User: A leucine in a loop of my target, an aldehyde-activating protein from Pseudomonadota, sits among several side chains of a nanobody binder.

Target: MYTASCLCGAIALEIDAAIDAVQLCHCRECQKAQGGAFVAVAPVPRDALRLVRGADQLASYSASPGKRRVFCRDCGSPVYSERLDAPQTVRLRVGLIDGPLAAPVDGHAFTREQVCWFHIGDDAPRHEGPRPV

Starting nanobody: QVQLQESGGGLVQPGGSLRLSCAASGFTLSSDDMSWVRQAPGEGREWVSSISGDGGDTRYADSVKGRFTIARDNVKNTLYLLMDSLKSDDTAVYYCAEWDKKQPLRLSWGQGTQVTVSS

Here is the predicted structure of the unmutated complex.
Amino acid sequence: MYTASCLCGAIALEIDAAIDAVQLCHCRECQKAQGGAFVAVAPVPRDALRLVRGADQLASYSASPGKRRVFCRDCGSPVYSERLDAPQTVRLRVGLIDGPLAAPVDGHAFTREQVCWFHIGDDAPRHEGPRPV
Amino acid sequence: QVQLQESGGGLVQPGGSLRLSCAASGFTLSSDDMSWVRQAPGEGREWVSSISGDGGDTRYADSVKGRFTIARDNVKNTLYLLMDSLKSDDTAVYYCAEWDKKQPLRLSWGQGTQVTVSS
Repeated sequence: MYTASCLCGAIALEIDAAIDAVQLCHCRECQKAQGGAFVAVAPVPRDALRLVRGADQLASYSASPGKRRVFCRDCGSPVYSERLDAPQTVRLRVGLIDGPLAAPVDGHAFTREQVCWFHIGDDAPRHEGPRPV
Repeated sequence: QVQLQESGGGLVQPGGSLRLSCAASGFTLSSDDMSWVRQAPGEGREWVSSISGDGGDTRYADSVKGRFTIARDNVKNTLYLLMDSLKSDDTAVYYCAEWDKKQPLRLSWGQGTQVTVSS
């Protein structure tokens, strides 16, 4: 069981699933959405997520059909992303998890688009495009 | 609480065509993205196609590209799937889907419409 919250605290989630790894995506959309070098996510089962508060503060943006990124309209914290073409899974932004998360990075997607000012320092697999399923 | 209703399925021969419709009851279809998914007997749900809220952008699964066309008519509040060159592998229950407007982290699904492609 994990809890997560946005920067202002208006949105709170409970996660009833194991989080054994963090995935990084280096694509340009993720850079723009996060304002940084990559996004850090954990894919979790949709039915393992519960929104405890903040339904009215959720906002979203869709860069392509059937995919959207959800964020707090009050503080801007990215919260999760979801896809209608993979409806059983939600990609939780792990930076919102309260307390320590011991899970290591297990892979890097879209390294062909990675920024030149950040160097990957781990030995996790690097994929030029999407992660293998 | 079912908010979406699919129709237009039926029995068709290989190579035939069908047009599926998805209509909302009790509310206007959202201006958000919508999708078609399908489920064959004994299998999980397979994504077929998605369309943006304004209808300007579409995506298709490789298995249906060139044969299926997704469209929406926001005046008539209806989503369509035009299926041509149907194959036996297209036999499935077809569902339309969107993000649930009232329950975050939930999806809205219809009841489905059966498409059977058989000689």

How do they meet?

Model: That is target Leu84, touched by binder Ser35, Trp99 and Leu107, numbering sequentially along each chain. The binder's CDR1 and CDR2 loops cover target Pro65, while CDR3 reaches the strand residues Leu49, Leu51 and Tyr80. All structures, gains, losses and ties here are computed, not measured.

User: Should I expect S35E, at the CDR1 serine against target Leu84, to boost binding?

Model: No, expect a steep decline. The mutant has no reliable placement on the target, perhaps because a longer, charged side chain fits poorly beside leucine.

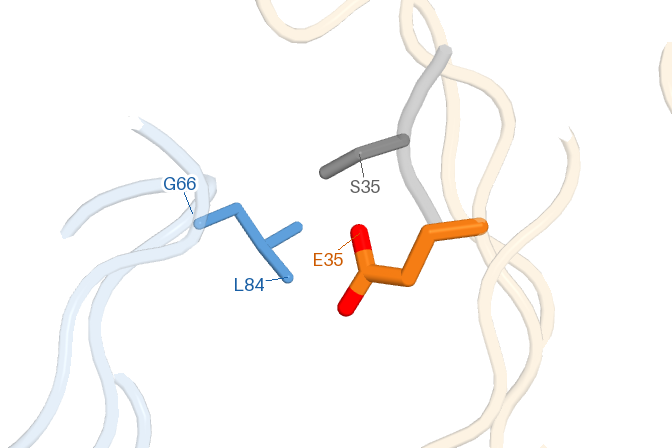
S35E near target Gly66 and Leu84, with the old side chain gray, the new orange and the target blue. Each close-up shows one of several predicted models, with close polar atoms joined by dashes; only those that persist from model to model count as bonds in the text.

User: In CDR3, Lys101 has no lasting contact, while Leu105 touches target Leu49, Leu51 and Tyr80 and hydrogen-bonds through its backbone to Arg46. Claim: K101Q+L105F binds better than the start. Agree or disagree?

Model: Agree, it is predicted to bind better and becomes the incumbent, the design carried forward. Phe105 keeps those contacts and adds target Leu13 and Arg50, while binder Arg106 gains hydrogen bonds to the target backbone. Fuller coverage of the strands may help, but neither swap is tested alone.

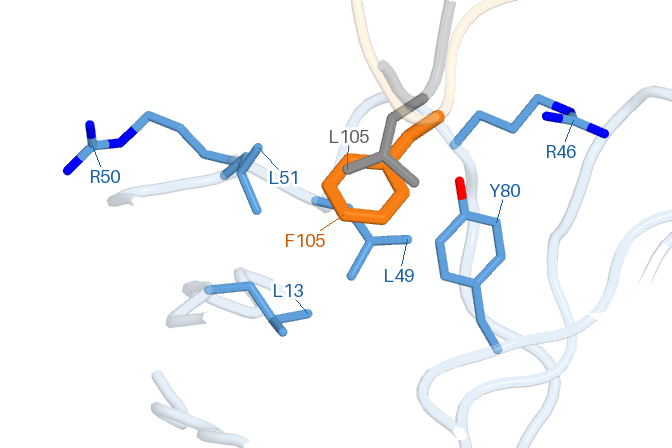
L105F among target Leu13, Leu49, Leu51 and Tyr80.

User: Binder Pro104 rests on target Leu51 and Leu58, and binder Arg106 bonds to the backbone of target Arg46 and Leu49. Does P104W+R106D lose or gain affinity?

Model: It loses heavily in predicted affinity, and no convincing complex forms. Replacing rigid proline with a bulky ring could distort CDR3, and aspartate may not sustain arginine's bonds.

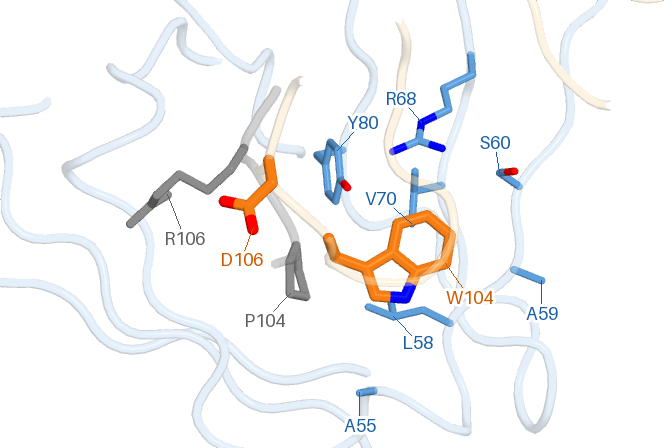
P104W+R106D near target Leu58, Arg68 and Tyr80.

User: CDR3's Glu98 grazes target Leu84, and Phe105 covers the target's strand patch. Should I expect a boost from E98W+F105L?

Model: No, expect a decline. Trp98 finds no steady partner, Leu105 misses target Leu13, and binder Arg106 loses its bonds to the target backbone. Either swap might unsettle the loop.

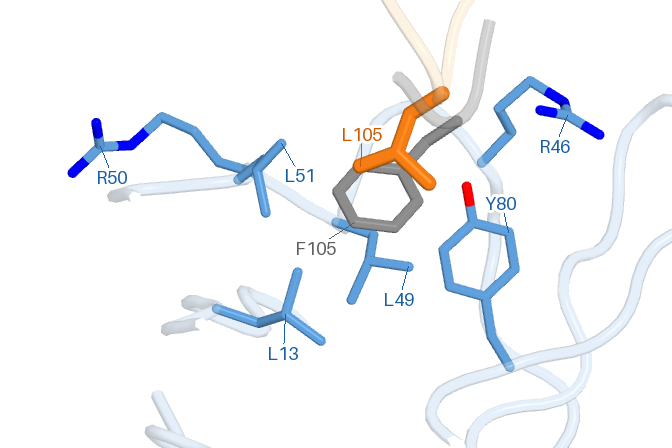
F105L beside target Leu13, Leu49, Leu51 and Tyr80.

User: CDR2's Arg59 bonds to the backbone of target Pro65 and forms a salt bridge with Asp85. CDR3's Trp99 lies across target Gly66 to Arg68 and Glu82 to Leu84. Claim: R59Y+W99F beats the incumbent. Agree?

Model: Disagree; modelled binding is worse. Tyr59 keeps only target Pro65, and Phe99 touches Arg46, Glu82 and Leu84. The binder shifts and its Asp33 loses hydrogen bonds. Those losses and the missing salt bridge plausibly contribute.

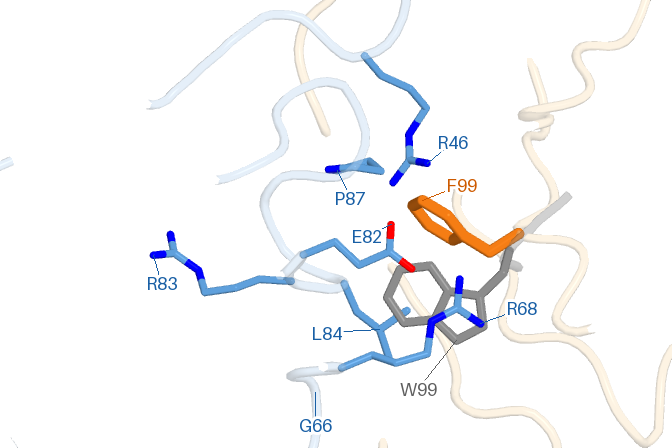
W99F among target Arg46, Arg68, Glu82 and Leu84.

User: That Asp33, in CDR1, touches target Pro65 and bonds to Ser62 and the Gly66 backbone. Does D33G lose or gain affinity?

Model: It loses predicted affinity. Gly33 only brushes target Leu84, and the binder moves so that its Trp47 and Ser50 bond to Leu84's backbone. This apparently fails to replace aspartate's contacts.

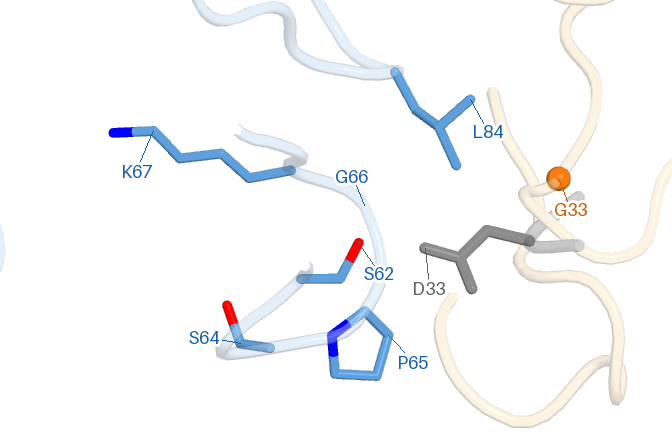
D33G near target Ser62, Pro65, Gly66 and Leu84.

User: CDR2's Ile51 hardly reaches target Pro65. Should I expect I51R to help?

Model: No, expect a sharp decline. Arg51 makes no stable contact. Binder Asp33 and Asp57 leave target Pro65, although binder Pro104 gains backbone bonds to target Arg68 and Tyr80. The contacts don't explain so large a drop; arginine may disturb the nanobody's own packing.

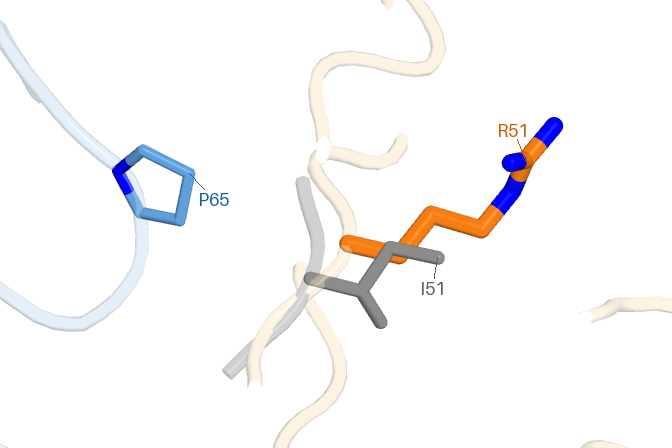
I51R near target Pro65.

User: Binder Ser35 and CDR3's Leu107 both touch target Leu84, and Leu107 also meets Arg46 and Pro87. Claim: S35I+L107Y binds better. Agree?

Model: Disagree; it is predicted to bind far worse, with no dependable arrangement on the target. Both swaps add bulk, so either could crowd this target loop.

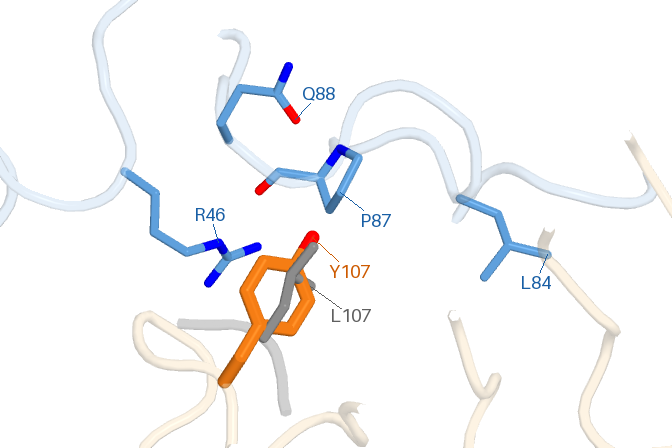
L107Y near target Arg46, Leu84, Pro87 and Gln88.

User: R59D+F105W replaces the arginine paired with target Asp85 and the phenylalanine on the strand patch. Loss or gain?

Model: A large computed loss, leaving the binder's position uncertain. Asp59 would plausibly repel target Asp85, though its effect cannot be separated from the tryptophan's.

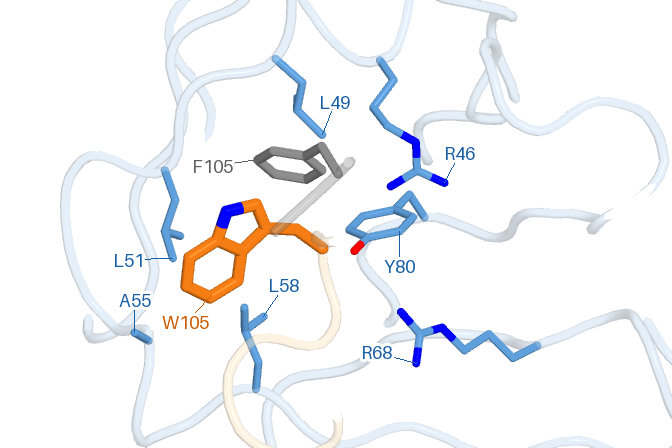
F105W near target Leu49, Leu51, Leu58 and Tyr80.

User: CDR2's Ser52 skims target Pro65, and binder Trp99 spreads over target Arg68, Glu82 and their neighbours. Should I expect S52T+W99R to boost binding?

Model: Yes, a boost is likely, and this mutant becomes the incumbent. Arg99 forms a salt bridge with target Glu82, despite nearby Arg46 and Arg68. The binder shifts: Thr52 meets target Leu84, and Asp33 gives up its hydrogen bonds to join it. Binder Ser35 reaches target Pro87, and framework Arg45 makes a backbone bond to target Gln88. The charge pair and new seating may both help, with the credit unresolved between swaps.

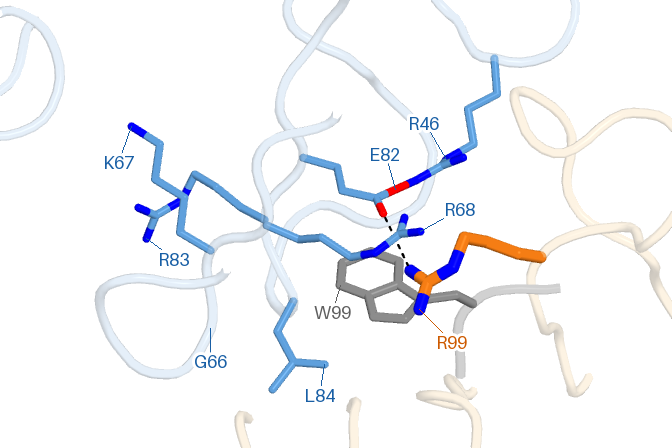
W99R among target Arg46, Arg68, Glu82 and Leu84.

User: Binder Asp33 now leans on target Leu84, and Arg99 pairs with target Glu82. Claim: D33Y+R99H is better. Agree?

Model: Disagree; expected binding is much worse, and no trustworthy fit emerges. Histidine, shorter and mostly neutral, probably cannot keep the salt bridge, while tyrosine may crowd Leu84.

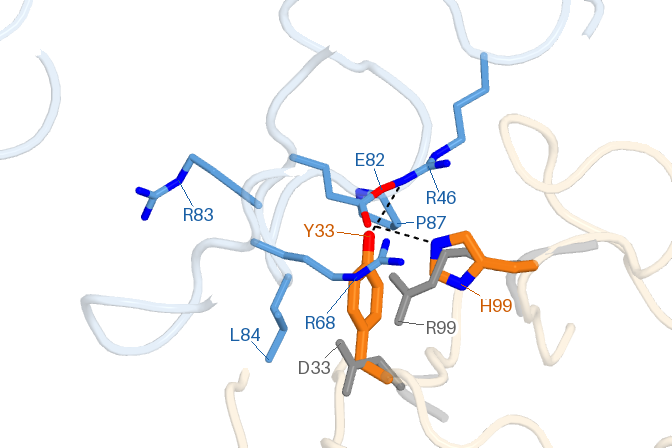
D33Y+R99H near target Arg68, Glu82 and Leu84.

User: Binder Phe105 still contacts target Leu13, Leu49, Arg50, Leu51 and Tyr80. Does F105L alone lose or gain affinity?

Model: It gains predicted affinity and takes over as incumbent. Leu105 keeps all but Arg50, along with its backbone bond to target Arg46. Leucine may suit the shifted arrangement, where it now reaches Leu13. The earlier decline with this swap involved both E98W and the old seating.

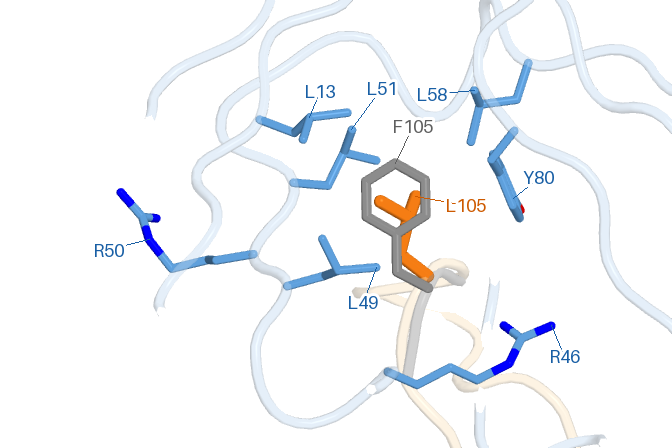
F105L among target Leu13, Leu49, Leu51 and Tyr80.

User: CDR2's Asp57 and Arg59 both touch target Leu84, and Arg59 also meets Asp85, close to the target's like-charged Arg83. Should I expect a boost from D57Y+R59Y?

Model: No, expect little change, so the incumbent stays. Tyr57 touches target Pro65, while Tyr59 bonds to that proline's backbone and meets Gly66, Leu84 and Asp85. Contacts lost by binder Ser35, Thr52 and Leu105 may offset these gains.

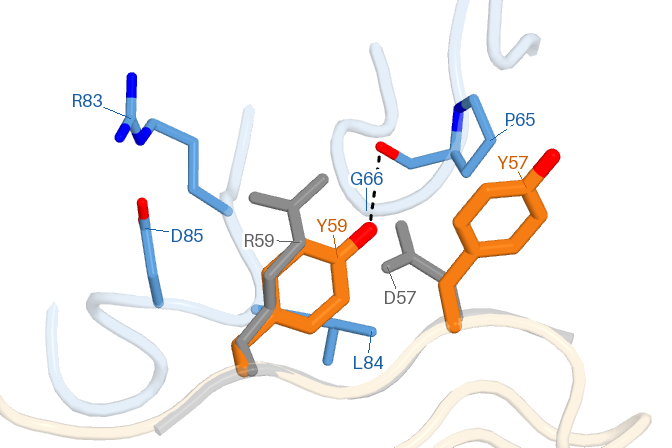
D57Y+R59Y near target Pro65, Gly66, Leu84 and Asp85.

User: Binder Ser35 sits against target Pro87. Claim: S35D improves on the incumbent. Agree?

Model: Disagree; computed binding is far worse, with no well-defined complex. As with glutamate, a charge beside this nonpolar stretch seems costly.

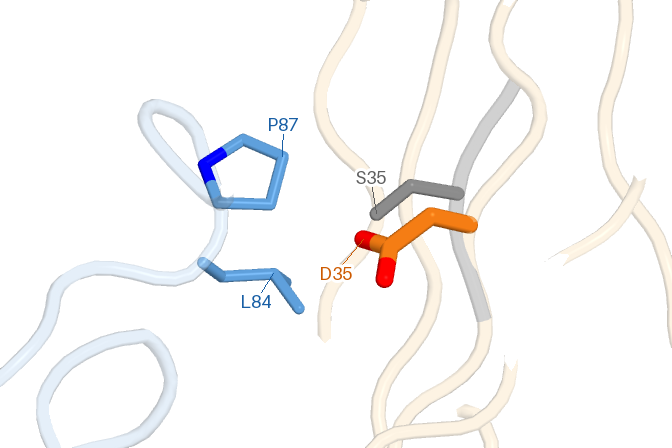
S35D near target Leu84 and Pro87.

User: Binder Leu105 nestles among target Leu13, Leu49, Leu51 and Tyr80. Does L105W lose or gain affinity?

Model: Neither, by prediction, and leucine is kept. Trp105 reaches target Ala55 and Leu58 but leaves Leu13, and binder Gln103 loses its hold on target Leu51. The trade looks roughly even.

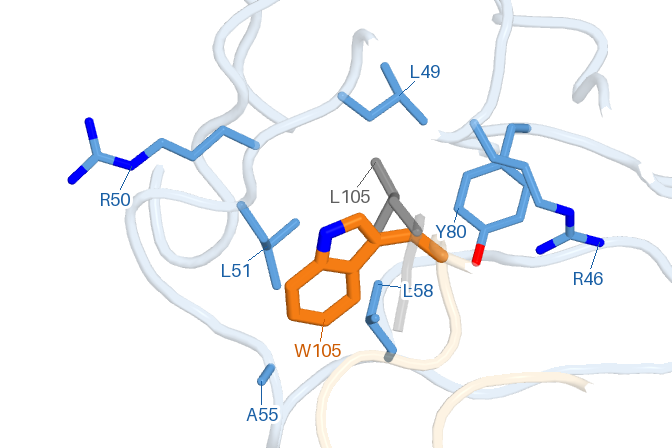
L105W among target Leu51, Ala55, Leu58 and Tyr80.

User: Should I expect S35I alone, at the serine touching target Pro87, to boost binding?

Model: No, expect a decline. Ile35 still touches Pro87, so the contacts offer no clear cause. Every replacement tried here is larger than serine, which suggests limited room.

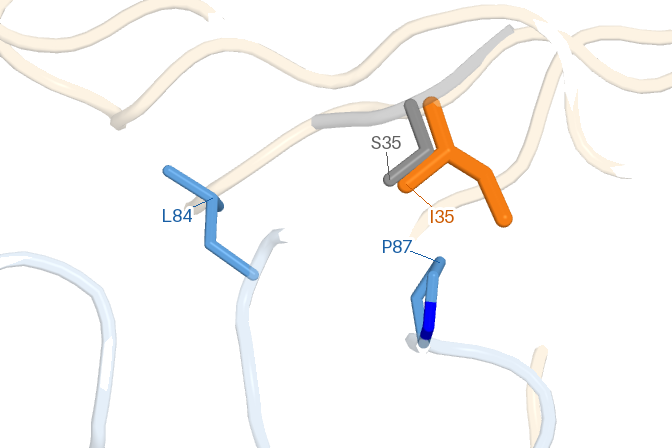
S35I beside target Leu84 and Pro87.

User: Which design comes out best, and what does this target want?

Model: The best carries S52T+W99R+K101Q, with position 105 back at leucine, and is predicted to bind far better than the start.

Its sequence: QVQLQESGGGLVQPGGSLRLSCAASGFTLSSDDMSWVRQAPGEGREWVSSITGDGGDTRYADSVKGRFTIARDNVKNTLYLLMDSLKSDDTAVYYCAERDQKQPLRLSWGQGTQVTVSS

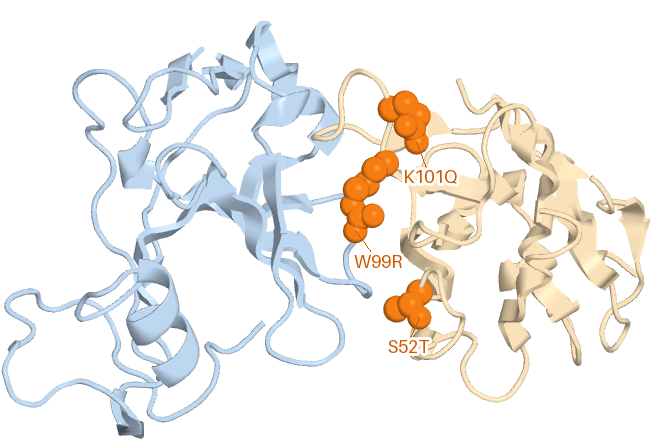
The whole final complex, target pale blue and binder pale orange, with side chains that differ from the start as orange spheres.

The predictions favor a hydrophobic side chain at binder position 105 against target Leu13, Leu49, Leu51 and Tyr80. In the final setting, leucine beats phenylalanine and tryptophan adds nothing. Around it, binder Gln103, Pro104 and Arg106 hydrogen-bond to target Leu51, Arg46 and Leu49, respectively.

They also favor binder Arg99 facing target Glu82, together with Thr52, which joins binder Asp33, Ser50, Asp57 and Arg59 around target Leu84. Small, neutral serine suits position 35 beside target Pro87, while the framework covers target Gln88. Gln101 has no demonstrated benefit of its own.

They argue against acid or bulk at binder position 35, arginine at 51 and, at least in the earlier seating, glycine at 33. Large rings at 33, 98, 104 or 107, aspartate at 59 or 106, and histidine or phenylalanine at 99 are also suspect, though each appears only alongside another swap.